The target is a ferritin-like domain-containing protein from Acidobacteriota.

Target sequence: MNGKEFVAGLMEEMERLFARLGEIDTLESEADGQEVDVVTLLRLALKSELEASELAGFWMPTTPEVDAKMVLALQCGDEMRHYALISHRLAELGEDMTAFDPLADGHSPLYQYLRGLRTTVERIAGGPFANEAIAQIRNAQFVHFCRSVGDEGTARLYETIIQPQEAHHHQLGRTYLENHLNTPELQELAAEAVRNTLAIADELRNLAARTTGLLTIPVS

Starting minibinder sequence: EMNLRDFFTPDELRKLEEALRAYLKHGDPFADKTGSSARAILYRALIRFGVDINDPDAFREMFEEIE

Predicted structure:
Amino acid sequence: MNGKEFVAGLMEEMERLFARLGEIDTLESEADGQEVDVVTLLRLALKSELEASELAGFWMPTTPEVDAKMVLALQCGDEMRHYALISHRLAELGEDMTAFDPLADGHSPLYQYLRGLRTTVERIAGGPFANEAIAQIRNAQFVHFCRSVGDEGTARLYETIIQPQEAHHHQLGRTYLENHLNTPELQELAAEAVRNTLAIADELRNLAARTTGLLTIPVS
Amino acid sequence: EMNLRDFFTPDELRKLEEALRAYLKHGDPFADKTGSSARAILYRALIRFGVDINDPDAFREMFEEIE
Repeated sequence: MNGKEFVAGLMEEMERLFARLGEIDTLESEADGQEVDVVTLLRLALKSELEASELAGFWMPTTPEVDAKMVLALQCGDEMRHYALISHRLAELGEDMTAFDPLADGHSPLYQYLRGLRTTVERIAGGPFANEAIAQIRNAQFVHFCRSVGDEGTARLYETIIQPQEAHHHQLGRTYLENHLNTPELQELAAEAVRNTLAIADELRNLAARTTGLLTIPVS
Repeated sequence: EMNLRDFFTPDELRKLEEALRAYLKHGDPFADKTGSSARAILYRALIRFGVDINDPDAFREMFEEIE
């Protein structure tokens, strides 16, 4: 199977999980009766953006392919820009950011899994390809939630800057895999990384639901 | 009440045992070239059962449950 056909199959697998991530109004339903608001979700988003940037930076020295380094370098910079923009938005909403440490409780299990990936195809498959696709679904739900509570400023930040850049990271990851998944061995490595990333993300979503309305923001 | 057999296939349990054995031997569940799927299954188990990654007693308990 060529790389393009194989990646199309991985997209179909991911789309089946995306149906379980819920509808566009999922965050409204999950927030009902809970003290969950835009500020709380943006604080979770700060952790995700910082972890995504750190991950891309950590992978850079040991990812030898220059075209893969270009994807990681762009992601590393863009995610820190997202961090800065979200931090600024939180300050506009009245939050004191000087004491906030998004890593106070350590790195997420998804970050720790991804950080342990050792080959370029696994890194691109788990990170920019799979994790960015998950992030796009959850960010669309977050935009819908922001508008449902009248926060147009946060909704526009995500729609005009963050979502287009997440989509670009995903497309670069997809293009890399289409061009490089040219053997059954490489295809299996990428498929395992995608499936494991999706399974961990699904467990984190289920954990959030069990702890009575703590909503998860997609990692990166 | 960690009923691991309710949530994991036999193949997944073998991979989980691999990661737990590395932890008990070396203090690191990813020593001994533990594979990425074994690592993922360990993280899924930690999340599902609310286990702190820094809790060696919980890791030992999971290993004994598989044995």

All structures, and every gain or loss of binding described here, come from computation and have not been checked by experiment.

Arg39→Tyr, made in the starting binder as the first template, is predicted to destabilize the complex greatly. Arg39, in the binder's second helix, lies against target Gly116 and hydrogen-bonds to its backbone. The tyrosine design cannot be placed reliably, perhaps because a rigid ring cannot reproduce the reach and hydrogen bonding of arginine. The mutation is dropped.

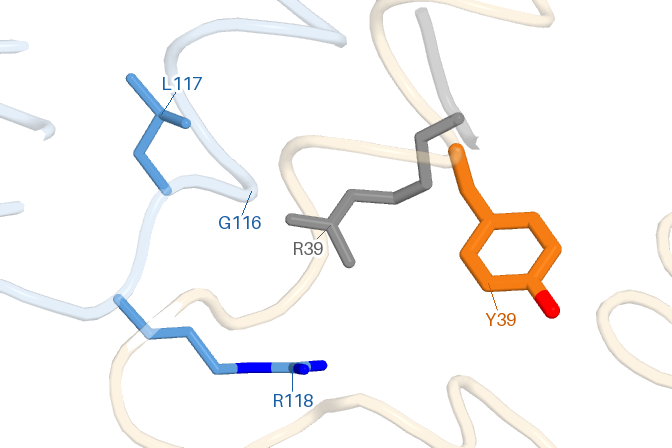
Arg39→Tyr overlaid on the template pose near target Gly116, Leu117 and Arg118, with the old side chain gray, the new one orange and target residues blue. Here and below, any dashes link polar atoms that lie close in one sampled model; the text counts only contacts that most of the models share.

With Arg48→Glu, predicted affinity is much lower. Arg48, further along the same helix, rests on target Glu203 and forms a salt bridge with it, while its backbone hydrogen-bonds to target Arg210. No dependable binding mode emerges for the mutant, which would replace the ion pair with two repelling carboxylates. Arg48 stays.

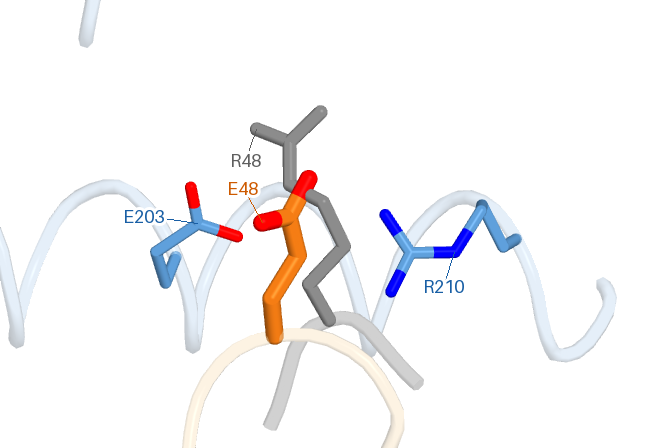
Arg48→Glu overlaid on the template pose beside target Glu203 and Arg210.

Arg48→Lys lowers predicted affinity and leaves the binder's placement uncertain. Lysine keeps the positive charge, so charge alone appears insufficient. The longer arginine, with its flat guanidinium group, probably pairs and packs better with target Glu203. The template is unchanged.

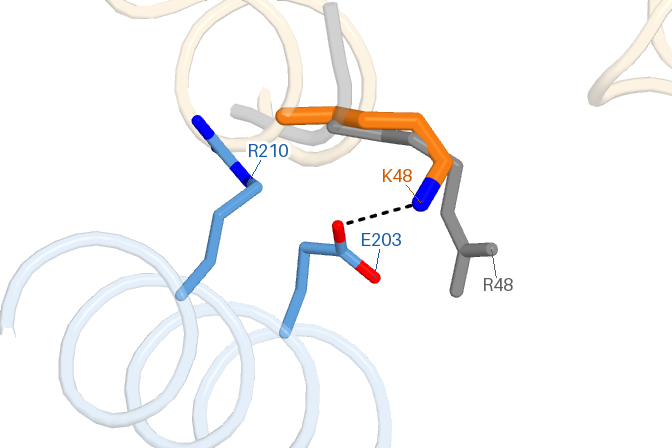
Arg48→Lys beside target Glu203 and Arg210.

Asp32→Pro + Gly50→Glu is predicted to stabilize the complex. Neither loop position previously held a lasting contact, and Pro32 still has none, but Glu50 packs against target Leu207 and forms a salt bridge with Arg210. Binder Tyr43 also gains packing on target Ile200, and the Ile47 backbone hydrogen-bonds to target Arg210. The new ion pair is a plausible contributor, although the mutations are not tested separately. This design becomes the template.

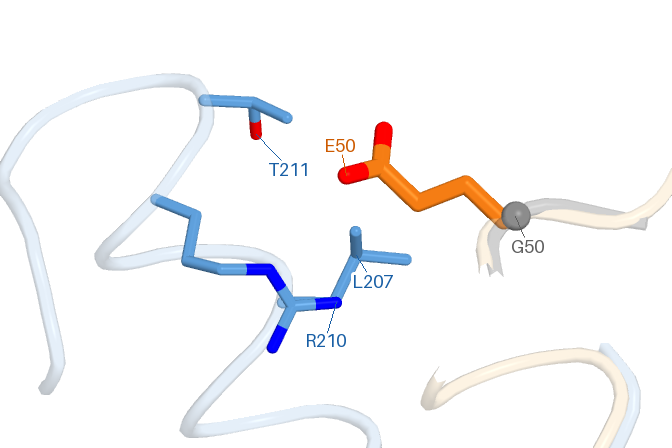
Gly50→Glu with target Leu207, Arg210 and Thr211.

Ile53→Thr leaves predicted affinity essentially unchanged. Neither side chain at this loop position engages the target consistently. A hydrogen bond appears between binder Ser36 and target Tyr113 without evident benefit, and the template keeps Ile53.

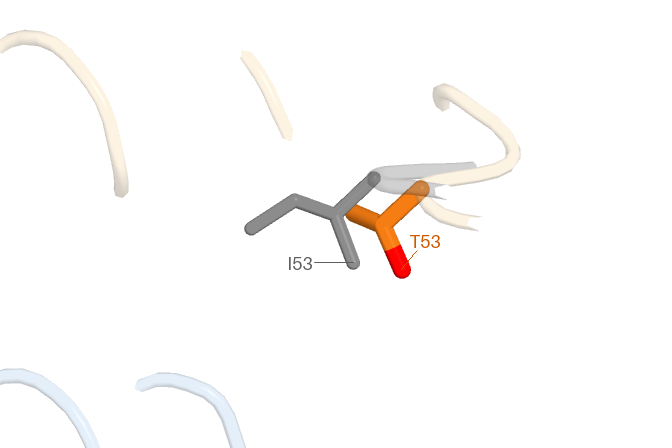
Ile53→Thr, with no target residue close enough to be drawn.

Ala40→Lys is predicted to destabilize the complex severely. The methyl group of Ala40 fits against target Tyr113 and Asn196 from the middle of the second helix. A long, charged side chain probably has no room there, consistent with the lack of a well-defined complex. Alanine is retained.

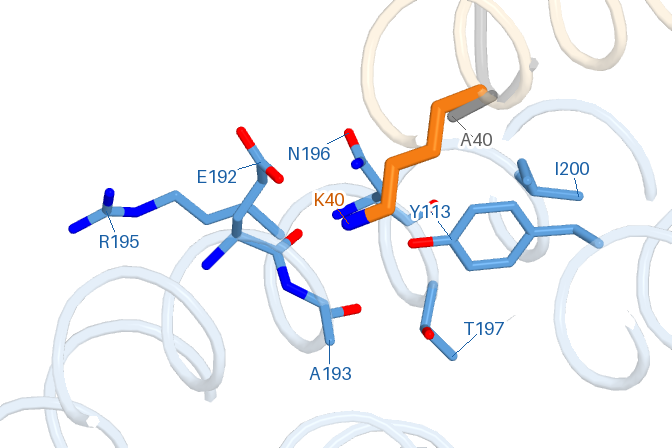
Ala40→Lys overlaid on the template pose among target residues including Tyr113, Asn196 and Ile200.

For Tyr43→Phe + Ile47→Glu, predicted affinity falls sharply and the binding geometry is unresolved. In the template, Tyr43 covers target Pro109, Gln112, Tyr113 and Ile200, while Ile47 packs against Pro109, Glu203, Leu204 and Leu207. A carboxylate seems ill suited to this largely nonpolar patch next to Glu203, but the loss of the tyrosine hydroxyl may also matter. Neither mutation is kept.

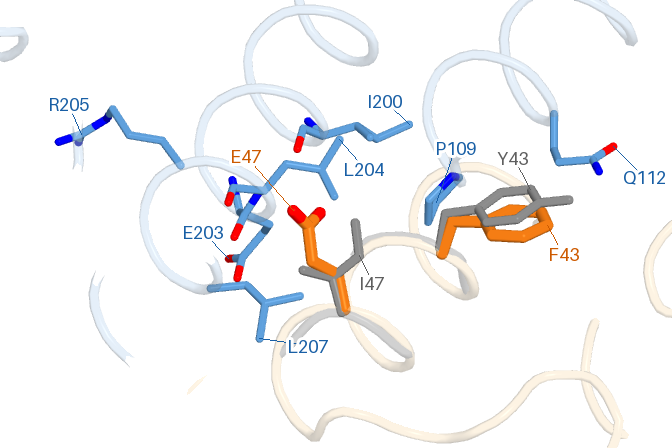
Tyr43→Phe + Ile47→Glu overlaid on the template pose near target Pro109, Gln112, Ile200, Glu203, Leu204 and Leu207.

Ser36→Tyr + Arg39→Trp + Ala40→Met gives much lower predicted affinity, with no trustworthy arrangement of the two chains. Template Ser36 only grazes the target around Tyr113 and Glu122, Arg39 hydrogen-bonds to the backbone of target Tyr113 and Gly116, and Ala40 sits against Tyr113 and Asn196. Enlarging all three may crowd this end of the helix while removing the arginine's bonds. Their individual effects cannot be separated, and the design is discarded.

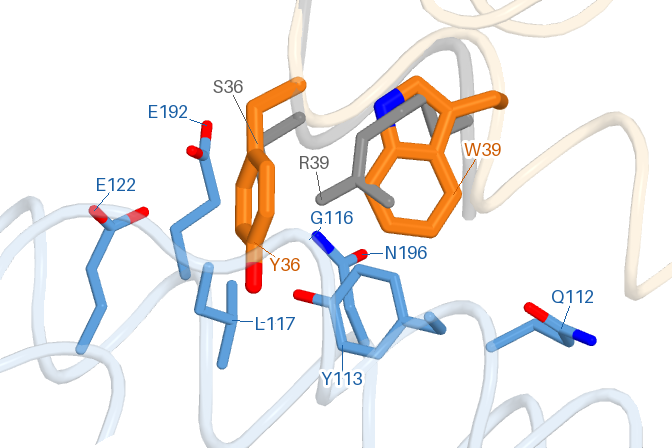
Ser36→Tyr and Arg39→Trp overlaid on the template pose near target residues including Tyr113, Gly116 and Glu122.

Ala31→Pro + Ile53→Thr + Phe59→Ile raises predicted affinity. Loop position 31 and third-helix position 59 have no persistent target contact before or after, whereas Thr53 now packs on target Pro109 and hydrogen-bonds to Gln112. Binder Asn54 gains packing on target Gly106, and Ser36 and Arg39 make new contacts with target Tyr113. The Arg44 contact with target Glu203 and the Ile47 backbone bond to target Arg210 are lost. Because Ile53→Thr alone was neutral, the other mutations may help position its loop or contribute independently. All three enter the template.

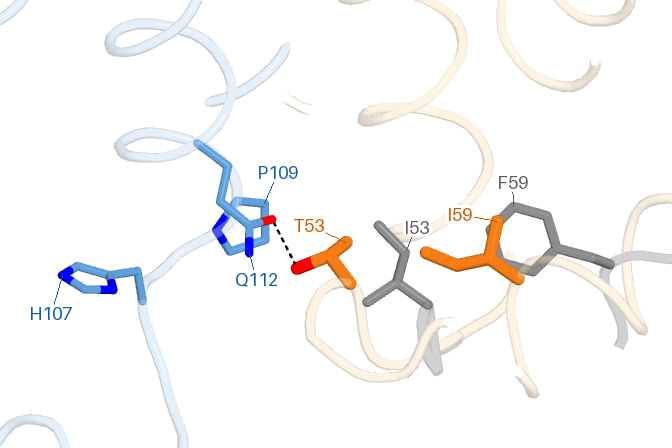
Ile53→Thr and Phe59→Ile, shown with target His107, Pro109 and Gln112.

Phe30→Val + Arg44→Tyr is predicted to destabilize the complex strongly, and the model finds no convincing fit. Loop residue Phe30 only brushes target Arg118, while helical Arg44 lies across target Ala199 and Ile200. A stiff ring may follow that surface poorly, though shrinking Phe30 could also contribute. The pair is set aside.

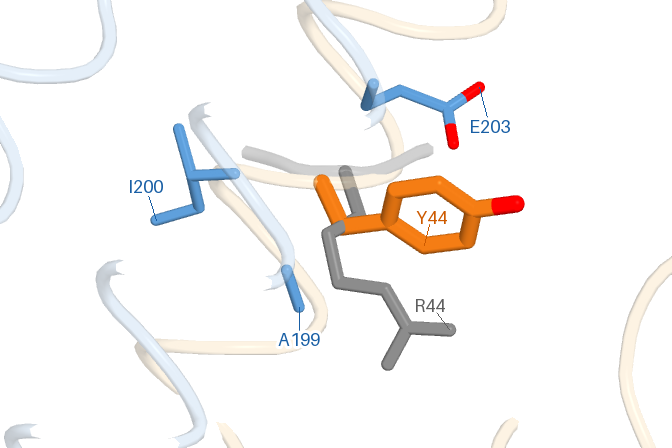
Arg44→Tyr overlaid on the template pose beside target Ala199, Ile200 and Glu203.

Predicted affinity is far lower with Arg44→Gln, for which the binder's position is again ill defined. Glutamine offers a shorter aliphatic stretch to target Ala199 and Ile200, and no positive charge near Glu203. Tyrosine likewise lacks arginine's combination of flexible length and charge, which may be what this site needs. Arg44 remains.

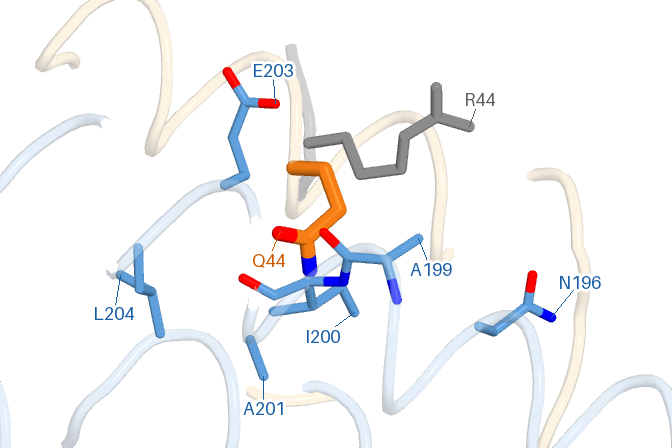
Arg44→Gln overlaid on the template pose near target residues including Ala199, Ile200 and Glu203.

Ser36→Glu is predicted to have little effect on complex stability. The serine hydrogen bond to target Tyr113 gives way to packing on Leu117, but the new carboxylate lies close to target Glu122, and binder Ser37 loses its hydrogen bond to target Asn196. These gains and losses may cancel. The template keeps serine.

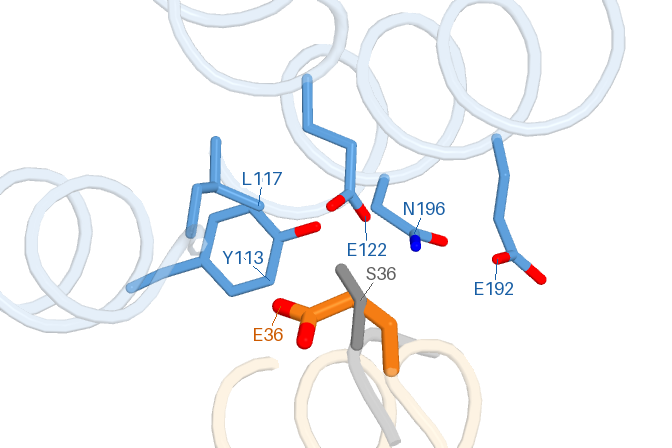
Ser36→Glu among target Tyr113, Leu117, Glu122, Glu192 and Asn196.

Ala40→Leu + Glu50→Met + Asn54→Gln causes a large drop in predicted affinity and yields no credible docking. Leucine, like lysine and methionine before it, may overfill the space beside target Tyr113 and Asn196. The design also alters Glu50, which rests on target Leu207, and lengthens Asn54, which packs on target Gly106 and hydrogen-bonds to Gln112 and the His107 backbone. Any of these could be responsible, and none is carried forward.

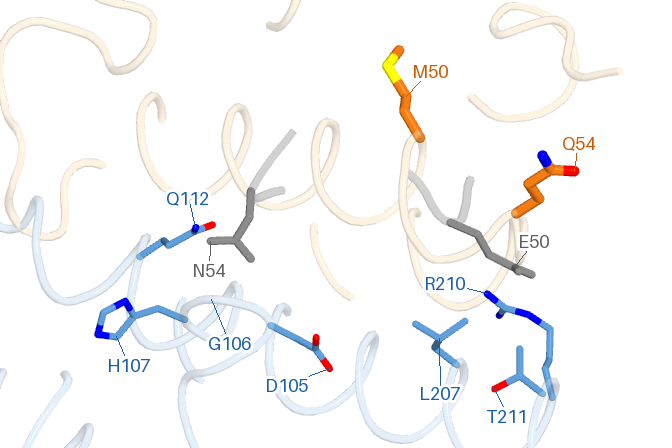
Glu50→Met and Asn54→Gln overlaid on the template pose near target Gly106, His107, Gln112, Leu207 and Arg210.

With Ser37→Thr, predicted affinity is much higher. This second-helix residue keeps its hydrogen bond to target Asn196 and adds only a methyl group. Around it, binder Phe30 and Pro32 gain packing on target Phe58 and Arg118, respectively, and Ser36 switches its hydrogen bond from target Tyr113 to Glu122. Arg39 loses packing on target Gly116, as does Tyr43 on Ile200. The contact at position 37 does not explain the gain, but the branched side chain may reseat the helix and preceding loop. This design becomes the template.

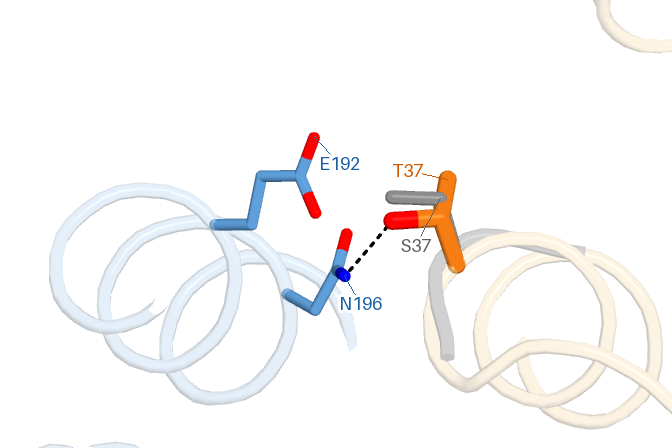
Ser37→Thr beside target Glu192 and Asn196.

Ser36→Arg is predicted to destabilize the complex substantially. Arginine replaces the hydrogen bond to target Glu122 with a salt bridge and reaches Leu189, while Arg39 and Tyr43 recover their lost packing. However, binder Phe30 leaves target Phe58 and Gly116, gaining a backbone bond to Arg118, and Pro32 no longer packs on target Arg118. Disturbing this loop may cost more than the ion pair provides. Ser36 is retained.

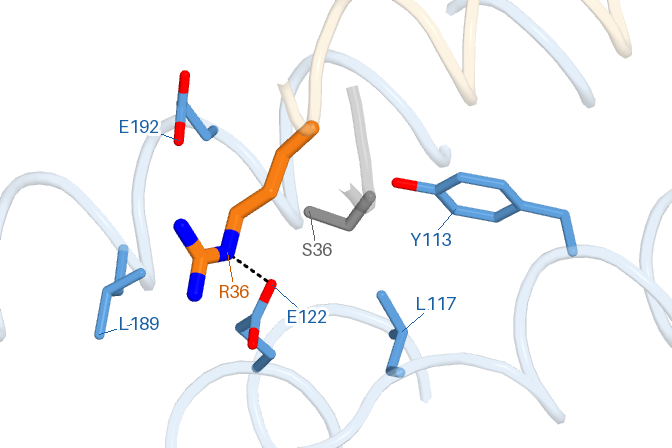
Ser36→Arg among target Tyr113, Leu117, Glu122, Leu189 and Glu192.

Pro10→Glu + His26→Phe + Arg39→Ile results in lower predicted affinity. Positions 10 and 26, in the first helix, stay clear of the target. Arg39 had packed on target Tyr113 and hydrogen-bonded to the backbone of Gln112 and Tyr113, whereas isoleucine makes only glancing contact with Tyr113. Binder Thr34 gains a backbone bond to target Arg118, but Phe30 and Pro32 lose their packing on target Phe58 and Arg118. Removing the arginine is a likely cause, though it is not isolated here. The design is not adopted.

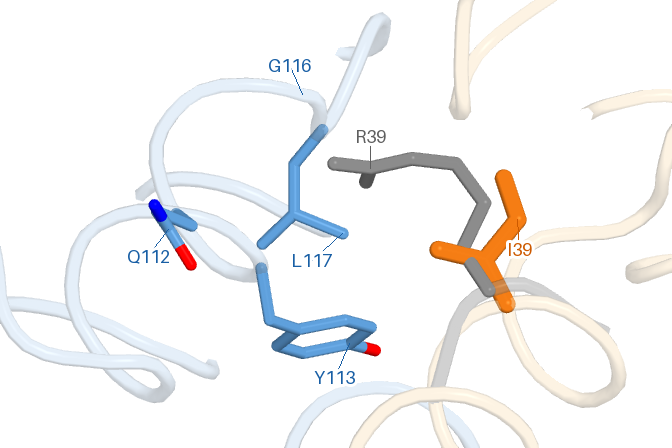
Arg39→Ile near target Gln112, Tyr113, Gly116 and Leu117.

The best design overall is the template established by Ser37→Thr, which carries Ala31→Pro + Asp32→Pro + Ser37→Thr + Gly50→Glu + Ile53→Thr + Phe59→Ile. Its predicted affinity is far higher than that of the starting binder, and its interface is modelled with confidence.

Final sequence: EMNLRDFFTPDELRKLEEALRAYLKHGDPFPPKTGSTARAILYRALIRFEVDTNDPDAIREMFEEIE

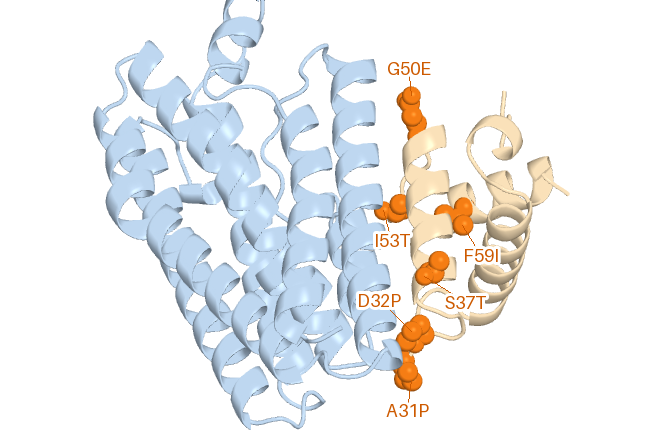
The final complex, with the target pale blue, the binder pale orange and side chains that differ from the start shown as orange spheres.

For this target, the predictions favor a binder whose second helix carries the interface. At its center, a small Ala40 fits against target Tyr113 and Asn196, aromatic Tyr43 covers Pro109, Gln112 and Tyr113, and hydrophobic Ile47 meets Pro109, Leu204 and Leu207. Arginine is preferred at binder position 39 for bonding to the target backbone, at 44 for lying across Ala199 and Ile200, and at 48 for pairing with Glu203. Small hydroxyl side chains suit positions 36 and 37, facing target Glu122 and Asn196, with threonine strongly favored over serine at 37.

The flanking loops extend this surface. Binder Phe30 and Pro32 pack around target Phe58, Gly116 and Arg118, acidic Glu50 pairs with target Arg210, and polar Thr53 and Asn54 hydrogen-bond to target Gln112, although the separate contributions of these residues are uncertain. The predictions disfavor replacing any of the three interface arginines, enlarging Ala40, placing acidic residues against target Glu203, and adding arginine at position 36, even though it forms a salt bridge.